The target was a protein containing a translation elongation factor EFTu-like domain, with this sequence: MESWEEEIGQVDHFYSHAHIAGIWLKNGKLKLGDRVHIKGHTTDFEETVTSMQVEHMDVREAKPGMHVGIPVHDKVREHDRVFIIHQ

The starting binder was a 119-residue nanobody: EVQLVESGGGLVQAGGSLRLSCAASGFISGNSWGYWYRQAPGKQRVVVASILGYGVTTYSNSVKGRFTISRDNAKNTVYLQMNSLKPEDTAVYYCARVQIRSFGADEHWGQGTQVTVSS

Predicted starting complex, target first:
């Protein structure tokens, strides 16, 4: 099975104590359960989106133009690129 | 301003149990994510458990099966039930509450409570 990736935004902040990636969504829709690939100079890992917050609210999906917080298991850096992994 | 107050720490024998509480003073949304960290002397503070949206919880491998994080929104309190305690669980335990806003996050931190596990 072939997968492909859609670039949807970039990291705008890492909340290092809570291990949360703050992401500015530029394209696409991000949903709970999506697999994302976060790539940067020192960053290269995949994460399943288990929770998201936008504007102080838990959400099941986020749209372009939103700033989204998602939990991550590893460090990210500002400007790391964020992709959705599609089957 | 929101203040987080941890309680429930203390000295306990190995194999014993403790329940930590993290009560928020002031207004904080019931949607805030809750975290428990610990820091042993000379070590970095690490996340041991989290409670996120829609009932999602996570645990570090070292505490899975022994610790349970929970939340009581009516009391604006996050709990950590710690069972089968081991000497390596000795640390200062901190709670945090986090919400994401349009530009940044609101992070609130407790001052910590000591847990000491003796053999």
């Amino acid at each position: 099975m072939e997968s492909w990736e859609e670039e949807i935004g970039q990291v705008d902040h890492f909340y290092s104590h809570a291990h949360i990636a703050g992401i500015w969504l530029k394209n696409g829709k991000l949903k709970l359960g999506d697999r994302v690939h976060i790539k940067g100079h020192t960053t290269d890992f995949e994460e399943t989106v288990t929770s998201m917050q936008v504007e102080h609210m838990d959400v099941r999906e986020a749209k372009p133009g939103m700033h989204v917080g998602i939990p991550v298991h590893d460090k990210v850096r500002e400007h790391d690129r964020v992709f959705i992994i599609h089957q | 301003e929101v203040q987080l107050v941890e309680s429930g720490g203390g000295l306990v024998q190995a194999g014993g149990s403790l329940r930590l509480s993290c009560a928020a003073s002031g207004f904080i949304s019931g949607n805030s994510w809750g975290y428990w960290y610990r820091q042993a002397p000379g070590k970095q503070r690490v996340v041991v458990a989290s409670i996120l949206g829609y009932g999602v919880t996570t645990y570090s491998n070292s505490v899975k099966g022994r610790f349970t994080i929970s939340r009581d929104n009516a009391k604006n309190t996050v709990y950590l039930q710690m069972n089968s305690l081991k000497p390596e669980d000795t640390a200062v335990y901190y709670c945090a509450r986090v919400q994401i806003r349009s530009f940044g996050a609101d992070e609130h931190w407790g001052q910590g409570t000591q847990v000491t596990v003796s053999s």

The site combined the target's strand residues Y15, I20, H67, G69 and P71 with loop residues H17, A18, L32 and the stretch from T50 to R60. The nanobody approached it with all three CDRs and the framework residues Y37 and W109. Numbering runs sequentially along each chain and follows no antibody scheme. Every structure and binding effect described here was computed, not measured. Each step mutated the baseline, meaning the best design up to that point.

## Step 1: N31S

N31S in CDR1 left the ranking about the same. Serine kept the backbone hydrogen bond to target Q53 and added a bond to the backbone of target H56, while binder F103 lost contact with target H67. An extra hydrogen bond was not enough to displace the starting design.

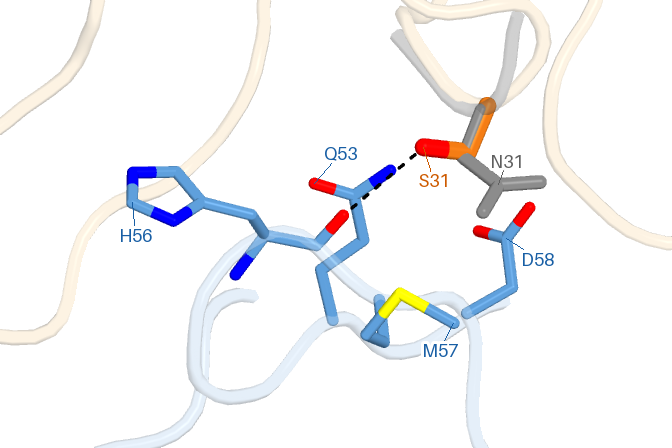
N31S is shown with the old side chain in gray, the new one in orange, and target Q53, H56, M57 and D58 in blue. These views use one predicted model apiece and draw its polar contacts as dashes; only those that persist from model to model count as bonds in the text.

## Step 2: Q99S

With Q99S in CDR3, the modelled interface improved. Both residues lay against target H56, but glutamine hydrogen-bonded to its backbone and serine to its side chain. Binder S102 and D106 gained contacts with target H67 and H56, respectively, although some contacts with target A18, I20 and Q53 disappeared. The shorter side chain may have let the loop settle around the histidine. This design became the baseline.

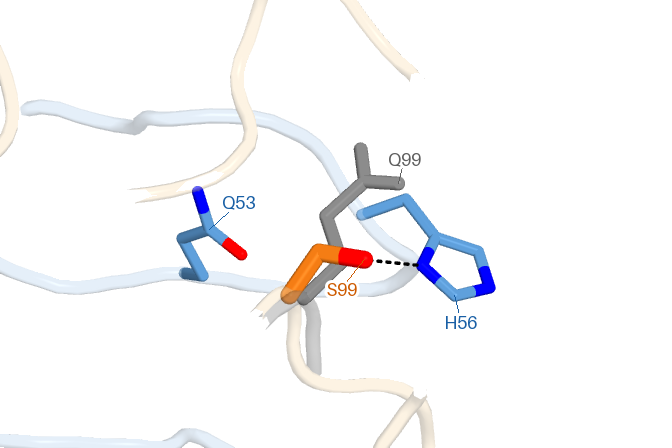
Q99S is shown beside target Q53 and H56.

## Step 3: W33N

W33N in CDR1 ranked far lower. Tryptophan had covered target I20, S51, M52, Q53 and P71 and hydrogen-bonded to D58. With asparagine, the nanobody could not be placed reliably, probably because a small amide cannot replace so broad a ring.

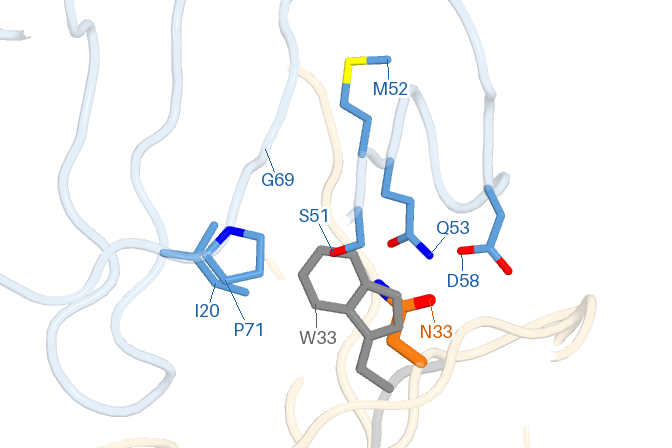
W33N is shown among target I20, S51, M52, Q53, D58 and P71.

## Step 4: Y54F and I100V

Pairing Y54F in CDR2 with I100V in CDR3 left predicted affinity essentially unchanged. Phenylalanine still rested on target L32, D58, V59 and R60, but lacked the hydroxyl that had bonded to the D58 backbone. Valine kept the backbone bonds to target Q53 and H56 but no longer reached Y15. Both trims seemed tolerated, though neither was adopted here.

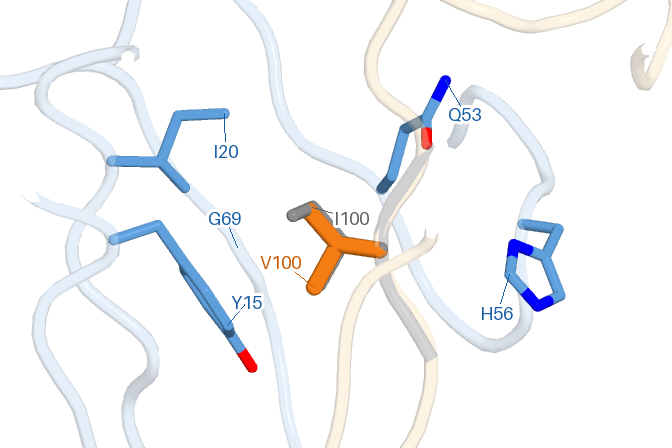
I100V is shown with target Y15, I20, Q53, H56 and G69.

## Step 5: Y35V, D106N and E107R

After Y35V in CDR1 and D106N and E107R in CDR3, the modelled interface deteriorated sharply. Valine still touched target A18, asparagine still touched target H56, and arginine lay against target Y15, which glutamate had only grazed. These contacts did not explain the drop.

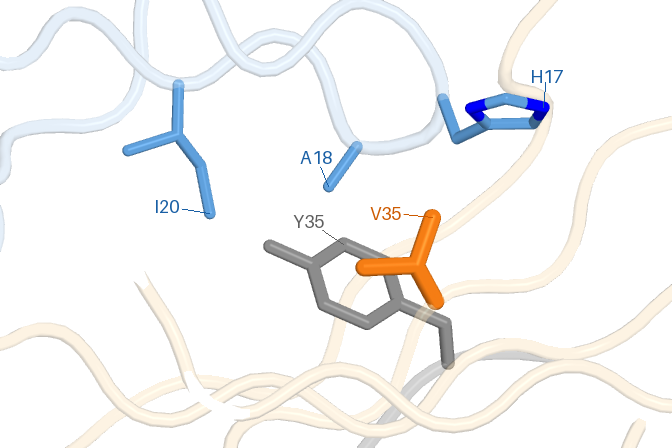
Y35V is shown near target H17, A18 and I20.

## Step 6: S29T, V98K and R101V

S29T in CDR1, with V98K and R101V in CDR3, made the nanobody far less likely to bind, by the model. No dependable complex emerged. Previously, binder S29 had brushed target H56, V98 had rested on target A18, and R101 had lain along target E55 and H56. A lysine charge beside the nonpolar alanine was a plausible problem, but it was not tested alone.

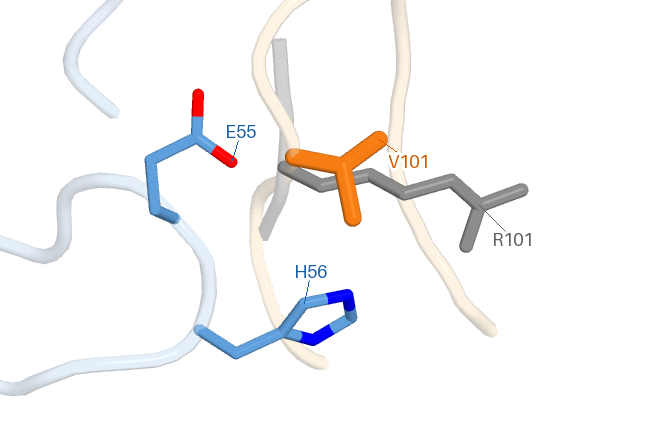
R101V is shown beside target E55 and H56.

## Step 7: N31P, Y35R and L52N

The design with N31P and Y35R in CDR1 and L52N in CDR2 ranked far lower. Its position on the target was uncertain, so only the old contacts offered clues: N31 with target Q53 and M57, Y35 with target A18, and L52 with target S51 and P71. Proline restricts the backbone, and the other mutations made packing residues more polar, so any of them could have contributed.

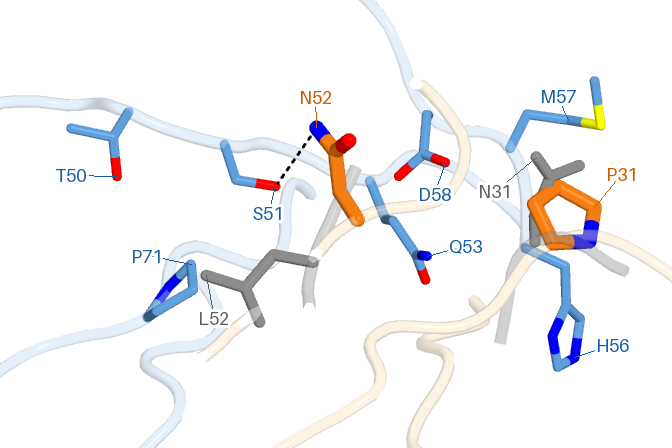
N31P and L52N are shown with target S51, Q53, M57 and P71.

## Step 8: Y54F, S99Q and R101I

With Y54F in CDR2 plus S99Q and R101I in CDR3, predicted affinity was lower. Phenylalanine again kept its packing without the hydrogen bond, and isoleucine touched target H56 but not E55. Glutamine returned to bonding the target H56 backbone, and the contacts gained by binder S102 and D106 in step 2 vanished. Reversing that step probably explained at least part of the decline.

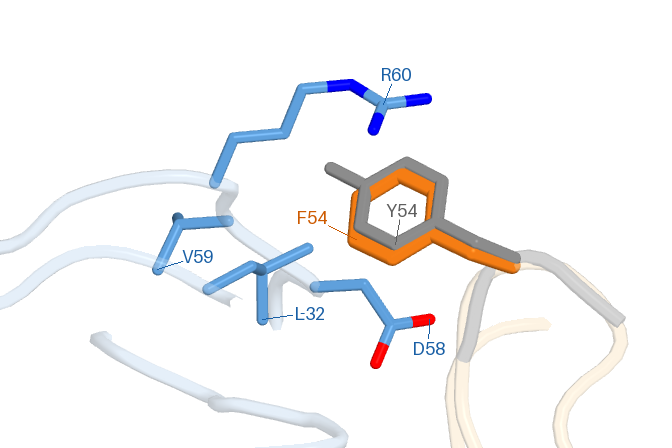
Y54F is shown against target L32, D58, V59 and R60.

## Step 9: N31F, I100K and S102R

Combining N31F in CDR1 with I100K and S102R in CDR3 made little difference to the ranking. Phenylalanine added contact with target D58, lysine traded target I20 for Q53 and V68, and arginine lay against target E55 where serine had hydrogen-bonded. The backbone bonds from binder positions 31 and 100 survived, perhaps explaining why such different side chains were accommodated. The baseline stayed in place.

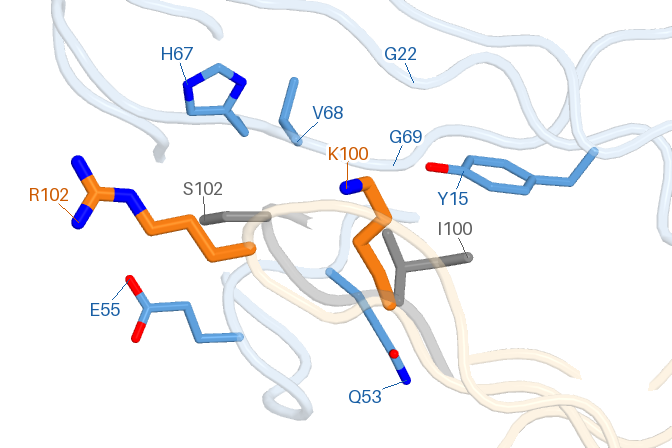
I100K and S102R are shown with target Y15, Q53, E55, H67, V68 and G69.

## Step 10: N31S and L52R

N31S in CDR1 together with L52R in CDR2 ranked higher. Arginine preserved leucine's packing against target S51 and P71 and added hydrogen bonds to T50 and S51, though binder G53 lost its bond to the latter. Serine behaved as in step 1. Since N31S alone had been neutral on that earlier baseline, arginine was the likelier contributor, with a polar tip suited to the target's hydroxyl groups. Both mutations were carried forward.

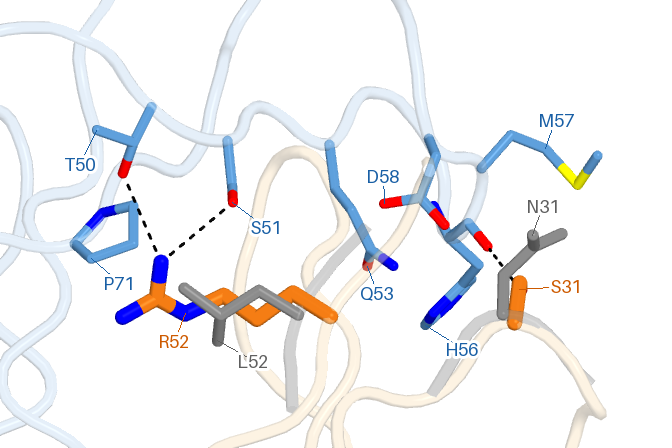
N31S and L52R are shown with target T50, S51, Q53, H56 and P71.

## Step 11: Y54F, R101S and S102G

With Y54F in CDR2 plus R101S and S102G in CDR3, predicted affinity was higher. Phenylalanine held the same patch as tyrosine, minus the bond to target D58. Serine kept contact with target H56 but not E55, glycine gave up the hydrogen bond to E55, and binder G104 lost its bond to target Y15. These losses did not explain the gain, although smaller residues may have eased strain in the loop. All three mutations entered the baseline.

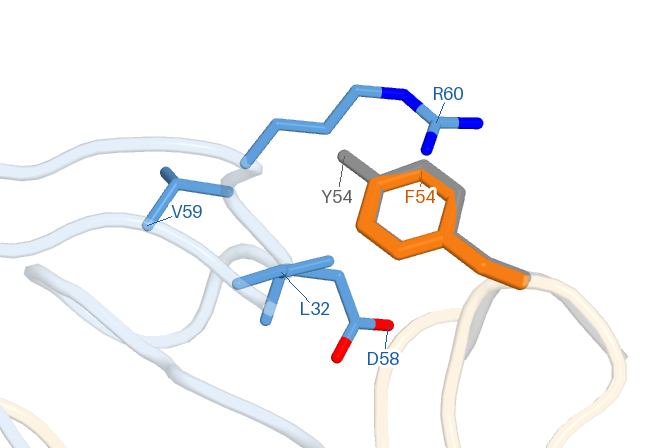
Y54F is shown with target L32, D58, V59 and R60.

## Step 12: R52N and E107Y

R52N in CDR2 and E107Y in CDR3 made binding much less likely, by the model. Asparagine still bonded to target S51 and now touched D58, but lost T50 and P71, while binder F54 slipped off target L32. Tyrosine gained contact with target H17. The shorter reach at position 52 may have mattered, but the two effects could not be separated.

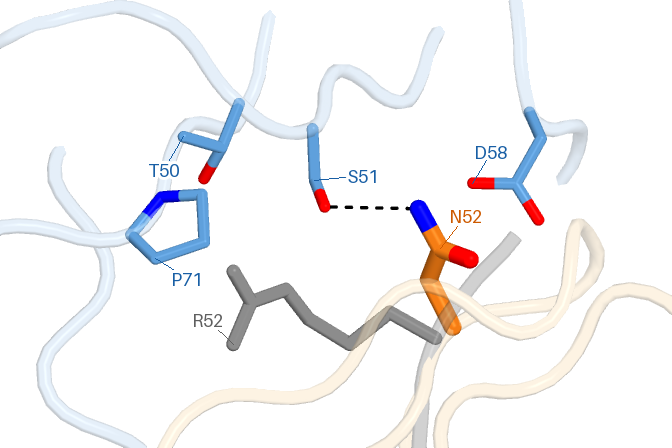
R52N is shown near target T50, S51, D58 and P71.

## Step 13: F54T

With F54T in CDR2, the modelled interface deteriorated greatly. The ring had spanned target L32, D58, V59 and R60, whereas threonine only skimmed S51 and D58. Binder R52 also lost its bonds to target T50 and S51, suggesting that the ring helped position the rest of CDR2.

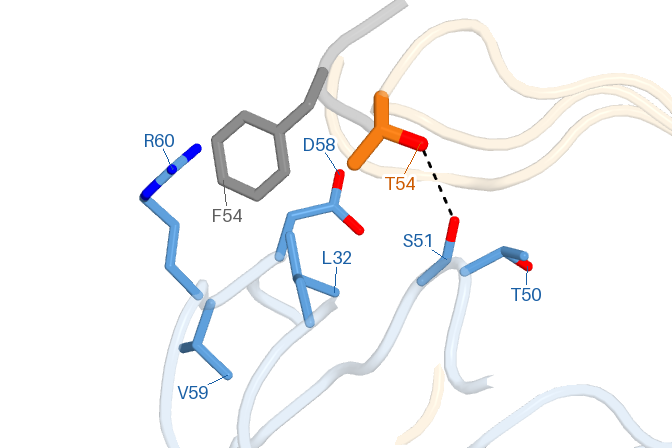
F54T is shown among target L32, S51, D58, V59 and R60.

## Step 14: W33N, I100L and F103D

W33N in CDR1, joined by I100L and F103D in CDR3, ranked far lower. There was no trustworthy binding arrangement to inspect. In the baseline, binder I100 had packed against target Y15, I20 and G69, while binder F103 had no lasting contact. W33N alone had done similar damage in step 3, so it probably sufficed here.

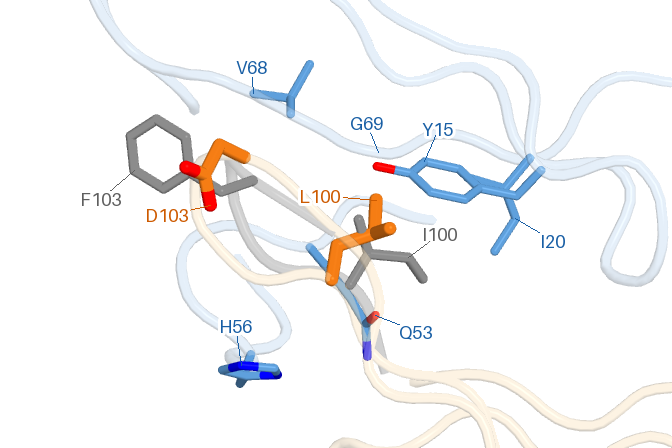
I100L and F103D are shown with target Y15, I20, Q53, H56 and G69.

## Step 15: F54G and V56I

After F54G and V56I in CDR2, predicted affinity was much lower. Glycine retained none of the ring's contacts, while isoleucine, like valine, merely grazed target T50 and S51. Together with step 13, this pointed to the missing ring as the likely cause.

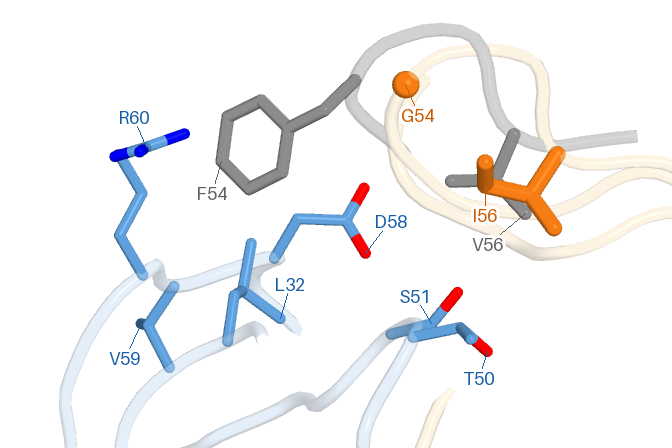
F54G and V56I are shown with target L32, T50, S51, D58, V59 and R60.

## Step 16: W33Q

W33Q in CDR1 ranked far below the baseline. Glutamine hydrogen-bonded to target S51 and touched Q53, but lost tryptophan's contacts with I20, M52, P71 and D58. Binder R52 also lost its hydrogen bonds to the target. Like asparagine, this longer amide apparently offered too little nonpolar surface.

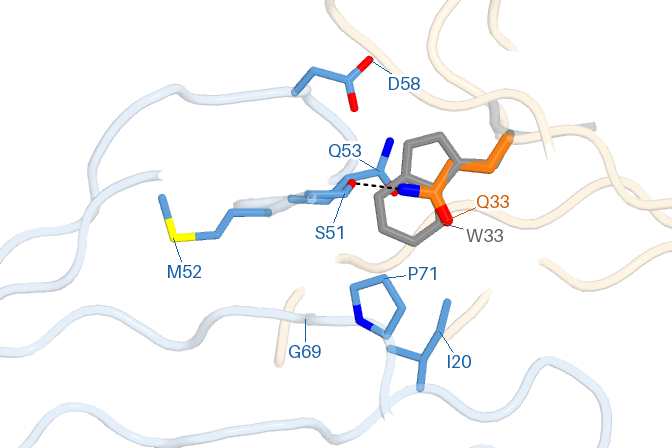
W33Q is shown among target I20, S51, M52, Q53, D58 and P71.

## The resulting design

The best design came from step 11, carried N31S, L52R, Y54F, Q99S, R101S and S102G, and had this sequence: EVQLVESGGGLVQAGGSLRLSCAASGFISGSSWGYWYRQAPGKQRVVVASIRGFGVTTYSNSVKGRFTISRDNAKNTVYLQMNSLKPEDTAVYYCARVSISGFGADEHWGQGTQVTVSS

It ranked far higher than the starting nanobody, and its interface was predicted with confidence.

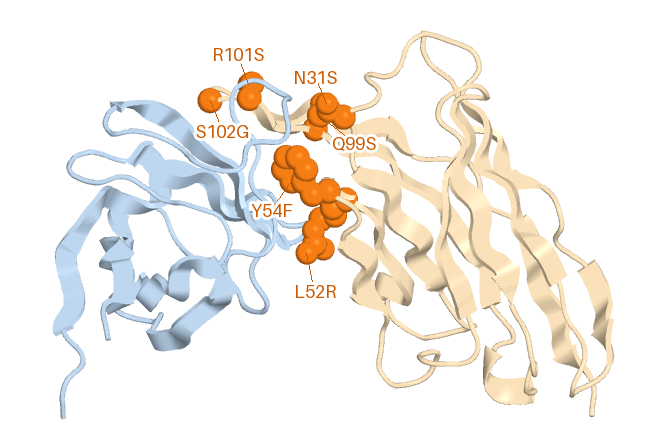
The whole final complex is shown with the target in pale blue, the binder in pale orange, and side chains that differ from the start as orange spheres.

The predictions favored two aromatic anchors on the binder: tryptophan at 33, over target I20, S51 to Q53 and P71, and phenylalanine or tyrosine at 54, against target L32 and D58 to R60. They also favored a small hydrogen-bonding serine at 99 beside target H56 and, less directly, a long arginine at 52 reaching target T50 and S51. Binder positions 31 and 100 supplied backbone hydrogen bonds and accepted several side chains, while small residues at 101 and 102 did well as part of a combination.

The clearest thing to avoid was replacing either aromatic anchor with a small or polar nonaromatic residue. Designs with asparagine at 52, proline at 31, lysine at 98 or a replacement for Y35 also ranked far lower, but those mutations came only alongside others, so their individual costs remained uncertain.